# Shaping an antibody against a Vibrio Tsi6 domain

The target is a Tsi6 domain-containing protein from Vibrio, possibly just one domain of it. Its binding site spans helices and loops, mixing hydrophobic side chains with both kinds of charge.

Target sequence: MLKNLLVDQIKYTIKLLDDKYKRSGEVIILEYTNMYKEVLASIENDDSNDSVKMKALRLLNLTRGYMESSSDYQQKFLDEMYKTEKLIRSF

Starting antibody Fv: VH: QVQLVQSGAEVKKPGASVKVSCKASGYTFTSFYIHWVRQAPGQRLEWMGWIRASDGTTKYSQKFQGRVTITRDTSASTAYMELSSLRSEDTAVYYCAGELDDAFTPRPIPYWGQGTLVTVSS VL: DIQMTQSPSTLSASVGDRVTITCRASQSINDVLAWYQQKPGKAPKLLIYDADKLVSGVPSRFSGSGSGTEFTLTISSLQPDDFATYYCQQFWFPPRTFGQGTKVEIK

In silico complex, binder last:
């Protein structure tokens, strides 16, 4: 089920973002984590597919945004953010 | 229809500077990242840098850092690339190339200017 | 910087041949790879993005595949208009980098 794949991917990405924030303290990572958590909460609260989609669309450009503003971009959390964004584009 | 039109060919002496213009039309200029890419004769394409037209933020290839300056004039819908301290190995065709910053994902570069030949010779 | 290596550097082929060009990235770029066609004196033309997505208006004989570090451009039946140099480009990690090109020539 496509929602289950997205939930699993978002949960894994949040874990990596949390780990990154613990190491770096970067405010932008905390912001990304919160945006991911909002989408997860929307799914877990059984919000409409349209409402979930609208929140999820906010995640689409975050990988590029980080890479453009940072020199620290050879990292697993960025790979997982991209996978999340790709899943969202297919819905 | 998106178009990128560049200024004409230039002949320069070593040590000089060149400034190439790139006028965009067919879409809102501030929605572009404008890239600059060069190609020396018989060589691969080489990315030099980009400018985000909306706010003027730039990023440069490390190879060109300190010699290249990319700017834009939003009222003229035009980006500029200036390369200083020219050497003979800077002889190349210089392209501007555009991607639209209207998506939430990394984007390829679909729009290319016609190229500007810059020849550096004594 | 991520190095992009194409093979072969030059390829001789006849009209109607199936042509395959490969591109290898020095590290994983997911599927964030583009293919360009360039003819002498002309700007590059985008054919394929995200490894396998064909740009609108590009003939369906062009296709792409791959992910991670290995990618392929295929022309299923070469046409006279297809004799050109082909470049791959990664756009995952800054700086964006191009392969050295594959020249497809008339046999």
């Amino acid at each position: 089920m496509l929602k289950n794949l997205l939930v699993d991917q978002i949960k894994y990405t949040i874990k990596l973002l949390d780990d990154k924030y613990k190491r770096s303290g970067e405010v932008i990572i905390l912001e990304y984590t919160n945006m991911y958590k909002e989408v997860l909460a929307s799914i877990e609260n059984d919000d409409s597919n349209d409402s979930v989609k609208m929140k999820a669309l906010r995640l689409l450009n975050l990988t590029r945004g980080y890479m453009e503003s940072s020199s620290d971009y050879q990292q697993k959390f960025l790979d997982e953010m991209y996978k999340t964004e790709k899943l969202i584009r297919s819905f | 229809q998106v178009q990128l039109v560049q200024s004409g060919a230039e002949v320069k002496k070593p040590g000089a500077s060149v400034k190439v213009s790139c006028k965009a039309s067919g879409y809102t200029f501030t929605s572009f990242y404008i890239h600059w890419v060069r190609q020396a004769p018989g060589q691969r394409l080489e990315w030099m840098g980009w400018i985000r037209a909306s706010d003027g933020t730039t990023k440069y290839s490390q190879k060109f850092q300190g010699r290249v300056t990319i700017t834009r004039d939003t009222s003229a819908s035009t980006a500029y690339m200036e390369l200083s301290s020219l050497r003979s190995e800077d002889t190349a065709v210089y392209y501007c190339a555009g991607e639209l910053d209207d998506a939430f994902t990394p984007r390829p570069i679909p729009y290319w200017g016609q190229g500007t030949l810059v020849t550096v010779s004594s | 910087d991520i190095q992009m290596t194409q093979s072969p550097s030059t390829l001789s082929a006849s009209v109607g041949d199936r042509v395959t060009i490969t591109c290898r990235a020095s590290q994983s770029i997911n599927d964030v790879l583009a293919w360009y066609q360039q003819k002498p004196g002309k700007a590059p033309k985008l054919l394929i993005y995200d490894a396998d997505k064909l740009v609108s208006g590009v003939p369906s004989r062009f296709s792409g595949s791959g992910s991670g570090t290995e990618f392929t451009l295929t022309i299923s039946s070469l046409q006279p208009d297809d004799f050109a140099t082909y470049y791959c480009q990664q756009f995952w990690f800054p700086p964006r980098t191009f392969g050295q090109g594959t020249k497809v020539e008339i046999k």

Numbering is sequential along each chain. Every structure and binding effect described here is computed, not measured. Each mutant is built on and compared with the running best, initially the starting antibody.

## 1. Heavy-chain E99L, light-chain D31Y/F93I

Heavy-chain E99 forms a salt bridge with target R64. Light-chain D31 engages target Y82 and K86, and light-chain F93 rests against target M67, Y73 and Q74. What do these edits do to predicted affinity?

They lower it, leaving no reliable pose. Removing two salt bridges is a plausible cause.

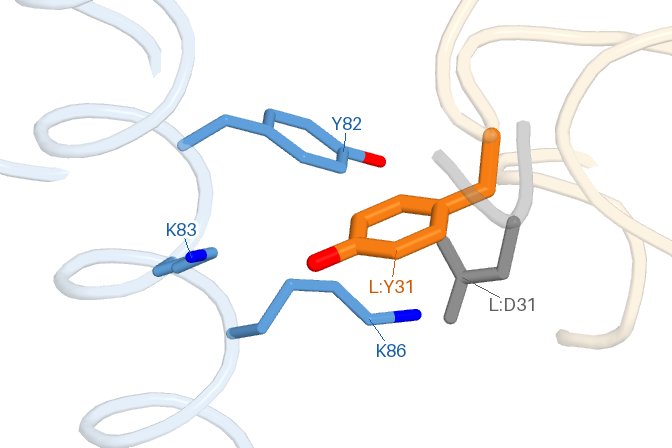
Light-chain D31Y near target Y82, K83 and K86, with the old side chain gray, the new orange and target residues blue. Only one of the repeated predictions is pictured each time, with dashes for its possible hydrogen bonds; the text counts only contacts that most of the models share.

## 2. Heavy-chain Y33R/D101G/A103T

On the heavy chain, Y33 lies against target R64 and hydrogen-bonds to target E68, D101 has no lasting contact, and A103 grazes target N61. Would this mutant be a better binder?

No, it is predicted to be worse, and its placement is uncertain. The new arginine may repel target R64.

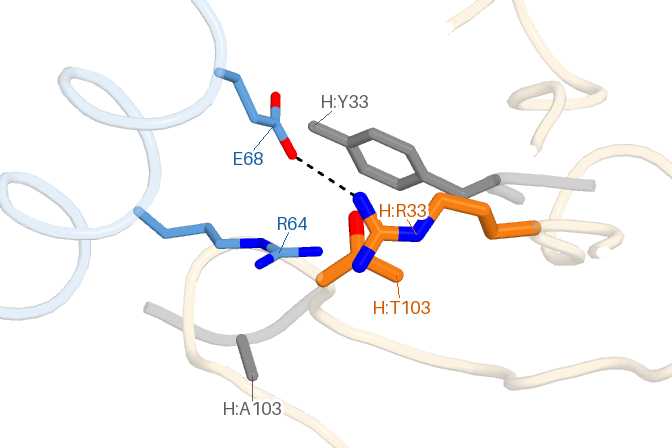
Heavy-chain Y33R/A103T with target R64 and E68.

## 3. Heavy-chain Y33T/R107K, light-chain N30G

Heavy-chain Y33 contacts target R64 and E68, while heavy-chain R107 brushes target R64. Light-chain N30 hydrogen-bonds to target D79 and leans on target Y82. How does this look for binding?

Poor: predicted binding deteriorates, with no dependable pose. Threonine and glycine probably cannot reach their predecessors' partners.

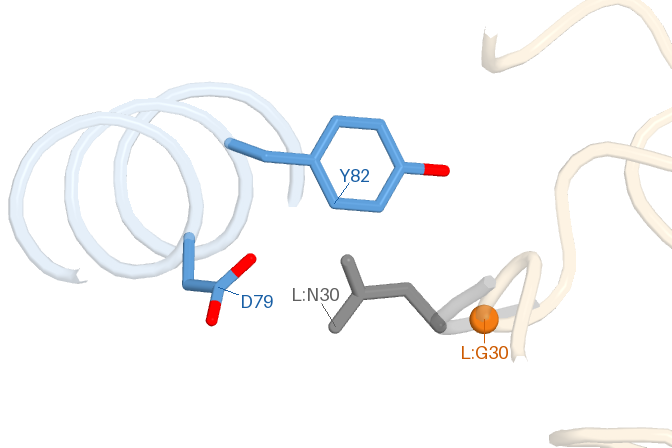
Light-chain N30G with target D79 and Y82.

## 4. Heavy-chain L100I/F104L/R107I

In CDR-H3, the third heavy-chain binding loop, L100 has no regular partner and R107 skims target R64. Heavy-chain F104 covers target L60 and N61, sharing a backbone hydrogen bond with the latter. What happens to affinity?

It is predicted to fall. The loop may change shape, but no trustworthy pose is available to explain the loss.

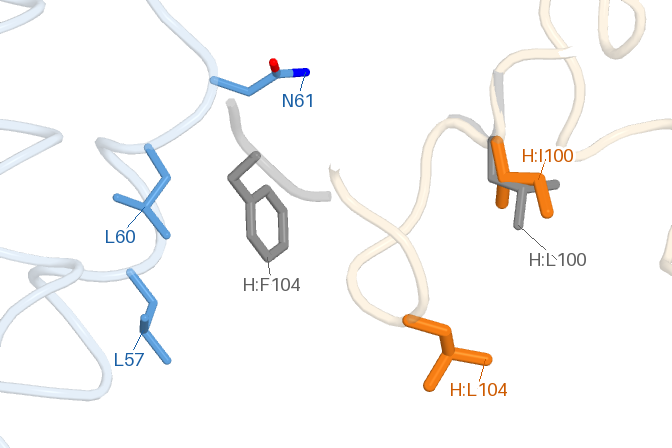
Heavy-chain L100I/F104L, overlaid on the earlier pose, with target L57, L60 and N61.

## 5. Heavy-chain A103P, light-chain N30M/F93K

Heavy-chain A103 just reaches target N61. Light-chain N30 contacts target D79 and Y82, and light-chain F93 meets target M67, Y73 and Q74. Would these edits give a better binder?

Yes, predicted binding improves, and this becomes the running best. Light-chain M30 lies along target D79, Y82 and K83, while light-chain K93 rests on target Y73 and hydrogen-bonds to its backbone. Heavy-chain P103 makes only glancing contact but may stiffen its loop. Any of the three could contribute.

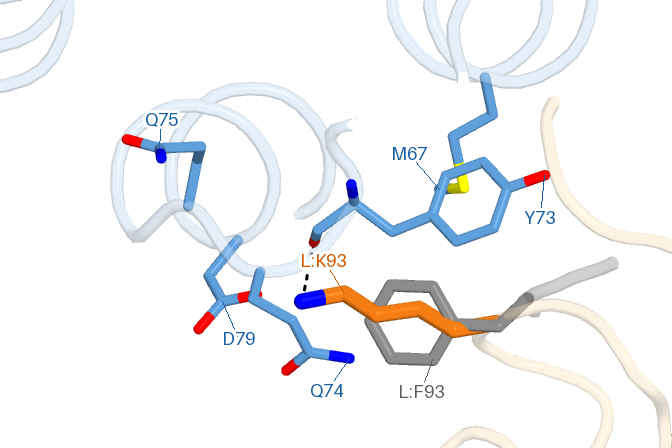
Light-chain F93K with target M67, Y73 and Q74.

## 6. Heavy-chain Y33F, light-chain D50G/P94I

Heavy-chain Y33 touches target R64 and hydrogen-bonds to target E68. Light-chain D50 grazes target Y82, and light-chain P94 sits against target Y73. How does binding fare?

Very poorly: it is predicted to be far worse, with no settled pose. Losing the tyrosine hydroxyl or the proline's rigidity might matter, but the effects cannot be separated.

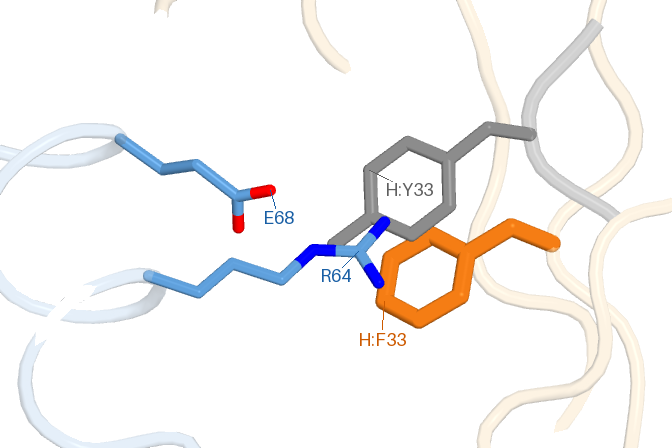
Heavy-chain Y33F with target R64 and E68.

## 7. Heavy-chain Y33Q/F104E/T105R

Heavy-chain Y33 spans target R64 and E68. Heavy-chain F104 now rests on target R89, while heavy-chain T105 touches target R64 and hydrogen-bonds to target E85. What do these edits do to predicted affinity?

They lower it sharply, and the pose becomes unreliable. Trading two aromatic rings for polar side chains probably sacrifices packing.

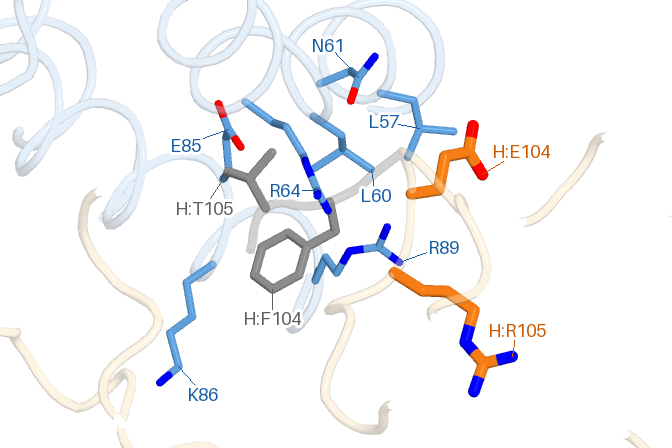
Heavy-chain F104E/T105R, overlaid on the earlier pose, with target R64, E85 and R89.

## 8. Heavy-chain T105L, light-chain M30I/P94S

Heavy-chain T105 contacts target R64 and E85. Light-chain M30 covers target D79, Y82 and K83, and light-chain P94 meets target Y73. Would this bind better?

No, it is predicted to bind far worse and cannot be placed reliably. Shorter, branched isoleucine may fail to follow the target helix as methionine does.

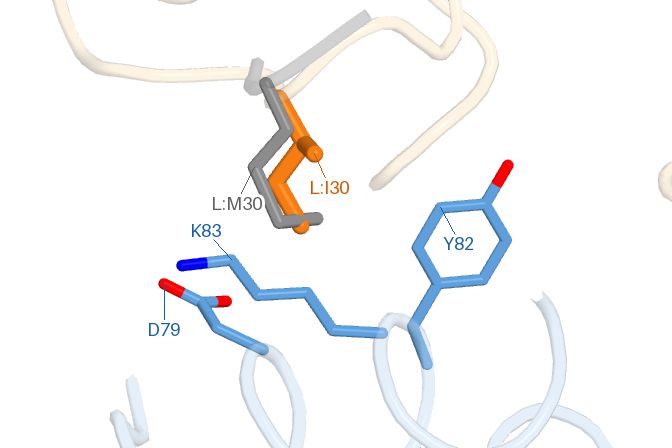
Light-chain M30I with target D79, Y82 and K83.

## 9. Heavy-chain R52E/E99D/F104E

Heavy-chain R52 and E99 form salt bridges with target E68 and R64, respectively. Heavy-chain F104 leans on target R89. How does this look for binding?

Predicted binding deteriorates greatly, leaving no credible pose. The reversed charge may repel target E68, and aspartate may fall short of target R64.

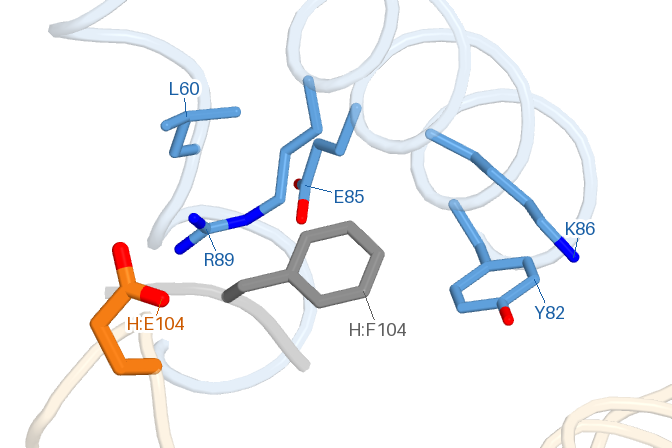
Heavy-chain F104E, overlaid on the earlier pose, with target E85, K86 and R89.

## 10. Heavy-chain R52Y/P103K/T105K

On the heavy chain, R52 pairs with target E68, P103 brushes target L60 and N61, and T105 contacts target R64 and E85. What happens to affinity?

It drops steeply in the prediction, with placement uncertain. A salt bridge is removed, and two added lysines may sit badly near target R64 and R89.

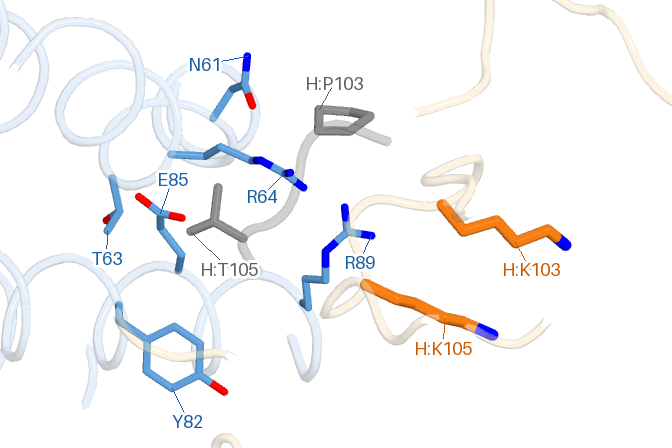
Heavy-chain P103K/T105K, overlaid on the earlier pose, with target N61, R64, E85 and R89.

## 11. Heavy-chain F104L/T105L/P108Y

Heavy-chain F104 rests on target R89, heavy-chain T105 contacts target R64 and E85, and heavy-chain P108 has no consistent partner. Would these edits give a better binder?

Yes, by prediction, and this becomes the running best. Heavy-chain L104 settles against hydrophobic target L60, heavy-chain L105 grazes target R89, and heavy-chain Y108 makes no lasting contact. Target E68 loses heavy-chain Y33 but gains a salt bridge with light-chain R96. Each leucine also appears in a weaker mutant (4 and 8), so the gain may reflect the loop's overall shape.

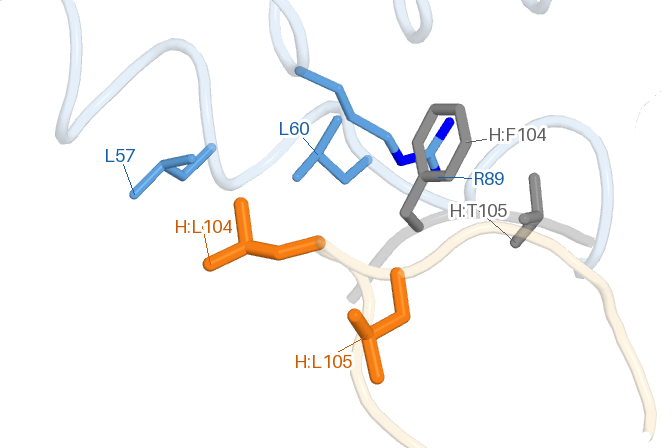
Heavy-chain F104L/T105L with target L57, L60 and R89, the earlier binder overlaid on the mutant's pose.

## 12. Heavy-chain R107K, light-chain K53T/P94S

Heavy-chain R107 lies against target R64. Light-chain K53 lacks a stable contact, and light-chain P94 now touches target M67 and E68. How does this look for binding?

Poor: predicted binding weakens. Heavy-chain K107 still meets target R64 and light-chain T53 remains unengaged, but light-chain S94 only skims target Y73. Giving up proline's packing without a replacement interaction may be the cost.

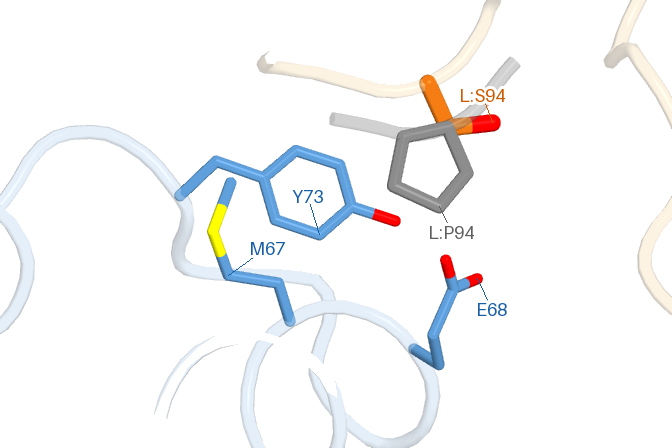
Light-chain P94S with target M67, E68 and Y73.

## 13. Heavy-chain F29I, light-chain P94S/R96Y

Heavy-chain F29 has no regular target partner. Light-chain P94 touches target M67 and E68, while light-chain R96 pairs with target E68 but lies near the like charge of target R64. What do these edits do to predicted affinity?

They raise it, making this the running best. Light-chain S94 and Y96 both hydrogen-bond to target E68, and heavy-chain I29 stays unengaged. Tyrosine plausibly removes a repulsion while keeping a polar link, and serine finds a partner it lacks in mutant 12.

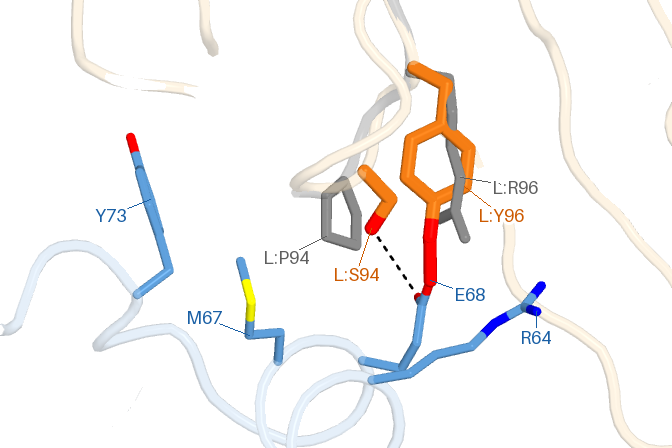
Light-chain P94S/R96Y with target R64, M67, E68 and Y73.

## 14. Heavy-chain Y33F, light-chain D31E/D50R

Heavy-chain Y33 rests on target R64. Light-chain D31 hydrogen-bonds to target Y82 and pairs with target K86, both of which light-chain D50 brushes. Would this bind better?

No, it is predicted to bind worse. Heavy-chain F33 and light-chain E31 preserve the old contacts, while light-chain R50 presses against target K86. Bringing those positive charges together may explain the decline.

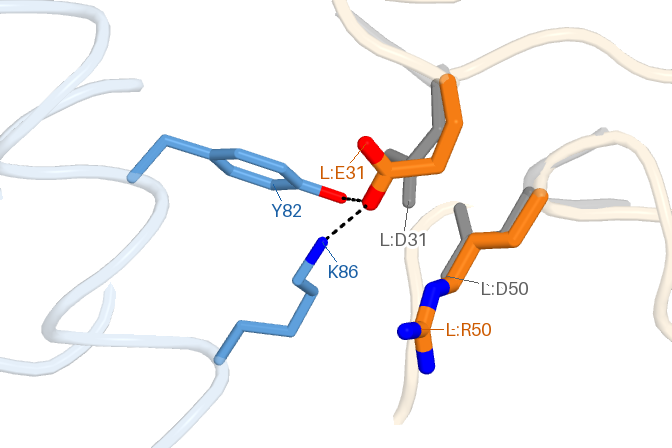
Light-chain D31E/D50R with target Y82 and K86.

## 15. Heavy-chain K59Y/R107G, light-chain K93R

Heavy-chain K59 hydrogen-bonds to the target backbone at E68, and heavy-chain R107 abuts positive target R64. Light-chain K93 touches target M67 and Y73 and hydrogen-bonds to the target backbone at M67 and S70. How does this look for binding?

Unremarkable: predicted binding is about the same, so the running best stands. Heavy-chain Y59 lies on target E68, heavy-chain G107 scarcely reaches target R64, and light-chain R93 keeps the packing without the backbone bonds. Reduced repulsion and new contacts with target R89 may offset the lost hydrogen bonds.

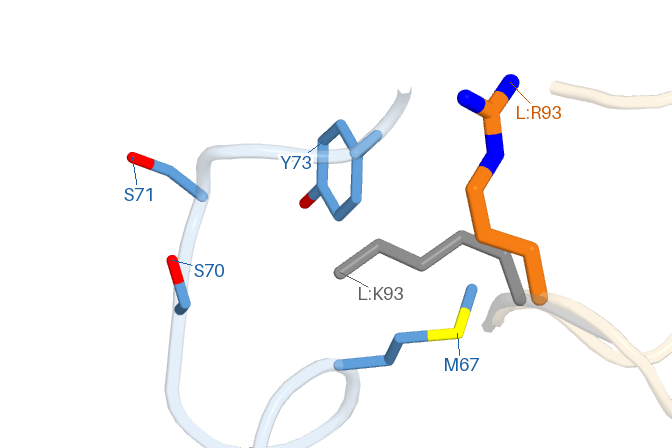
Light-chain K93R with target M67, S70, S71 and Y73.

## 16. Heavy-chain E99D/P103R, light-chain Y96R

Heavy-chain E99 pairs with target R64. Heavy-chain P103 rests on target L60, its backbone hydrogen-bonding to target R89, and light-chain Y96 hydrogen-bonds to target E68. What happens to affinity?

It is predicted to fall sharply, with no dependable pose. Adding two arginines while shortening the acidic partner of target R64 may leave too much unbalanced positive charge.

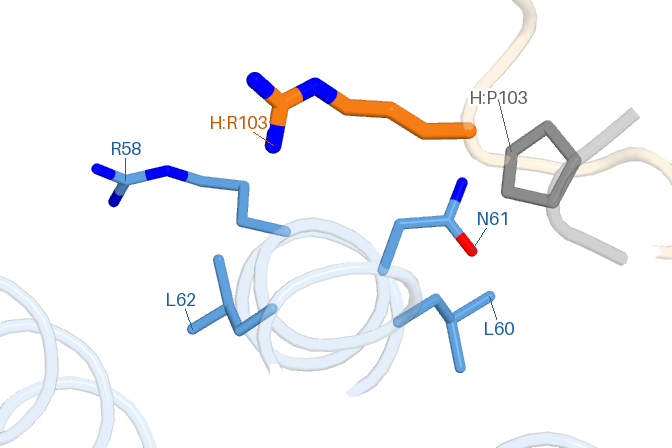
Heavy-chain P103R with target R58, L60, N61 and L62.

## What the target wants

The overall best is mutant 13, predicted to bind far better than the start. It carries heavy-chain F29I/A103P/F104L/T105L/P108Y and light-chain N30M/F93K/P94S/R96Y.

Final antibody: VH: QVQLVQSGAEVKKPGASVKVSCKASGYTITSFYIHWVRQAPGQRLEWMGWIRASDGTTKYSQKFQGRVTITRDTSASTAYMELSSLRSEDTAVYYCAGELDDPLLPRYIPYWGQGTLVTVSS VL: DIQMTQSPSTLSASVGDRVTITCRASQSIMDVLAWYQQKPGKAPKLLIYDADKLVSGVPSRFSGSGSGTEFTLTISSLQPDDFATYYCQQFWKSPYTFGQGTKVEIK

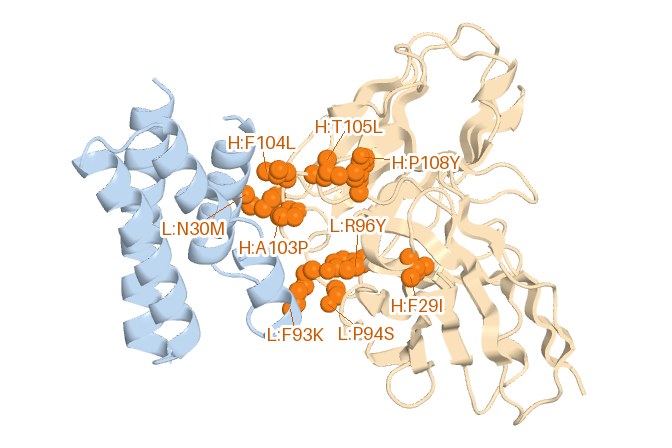
The final complex, target pale blue and binder pale orange, with side chains that differ from the start as orange spheres.

Because edits always come in groups, individual preferences are inferences. At target R64, the predictions favor a glutamate at heavy-chain 99 and a tyrosine at heavy-chain 33; every mutant changing either fares worse. Around target E68, they favor packing from heavy-chain W50 and neutral hydrogen-bond donors at light-chain 94 and 96, although the serine appears in an improved design only alongside the tyrosine.

Around target Y82, the favored arrangement is hydrophobic packing from light-chain M30, V32 and W92, with acidic light-chain D31 also reaching target K86. A long side chain at light-chain 93 covers target M67 and Y73, and heavy-chain P103 meets target L60.

The predictions argue against charged residues at heavy-chain 103 to 105, replacing heavy-chain R52, and adding positive charge near target R64 or K86.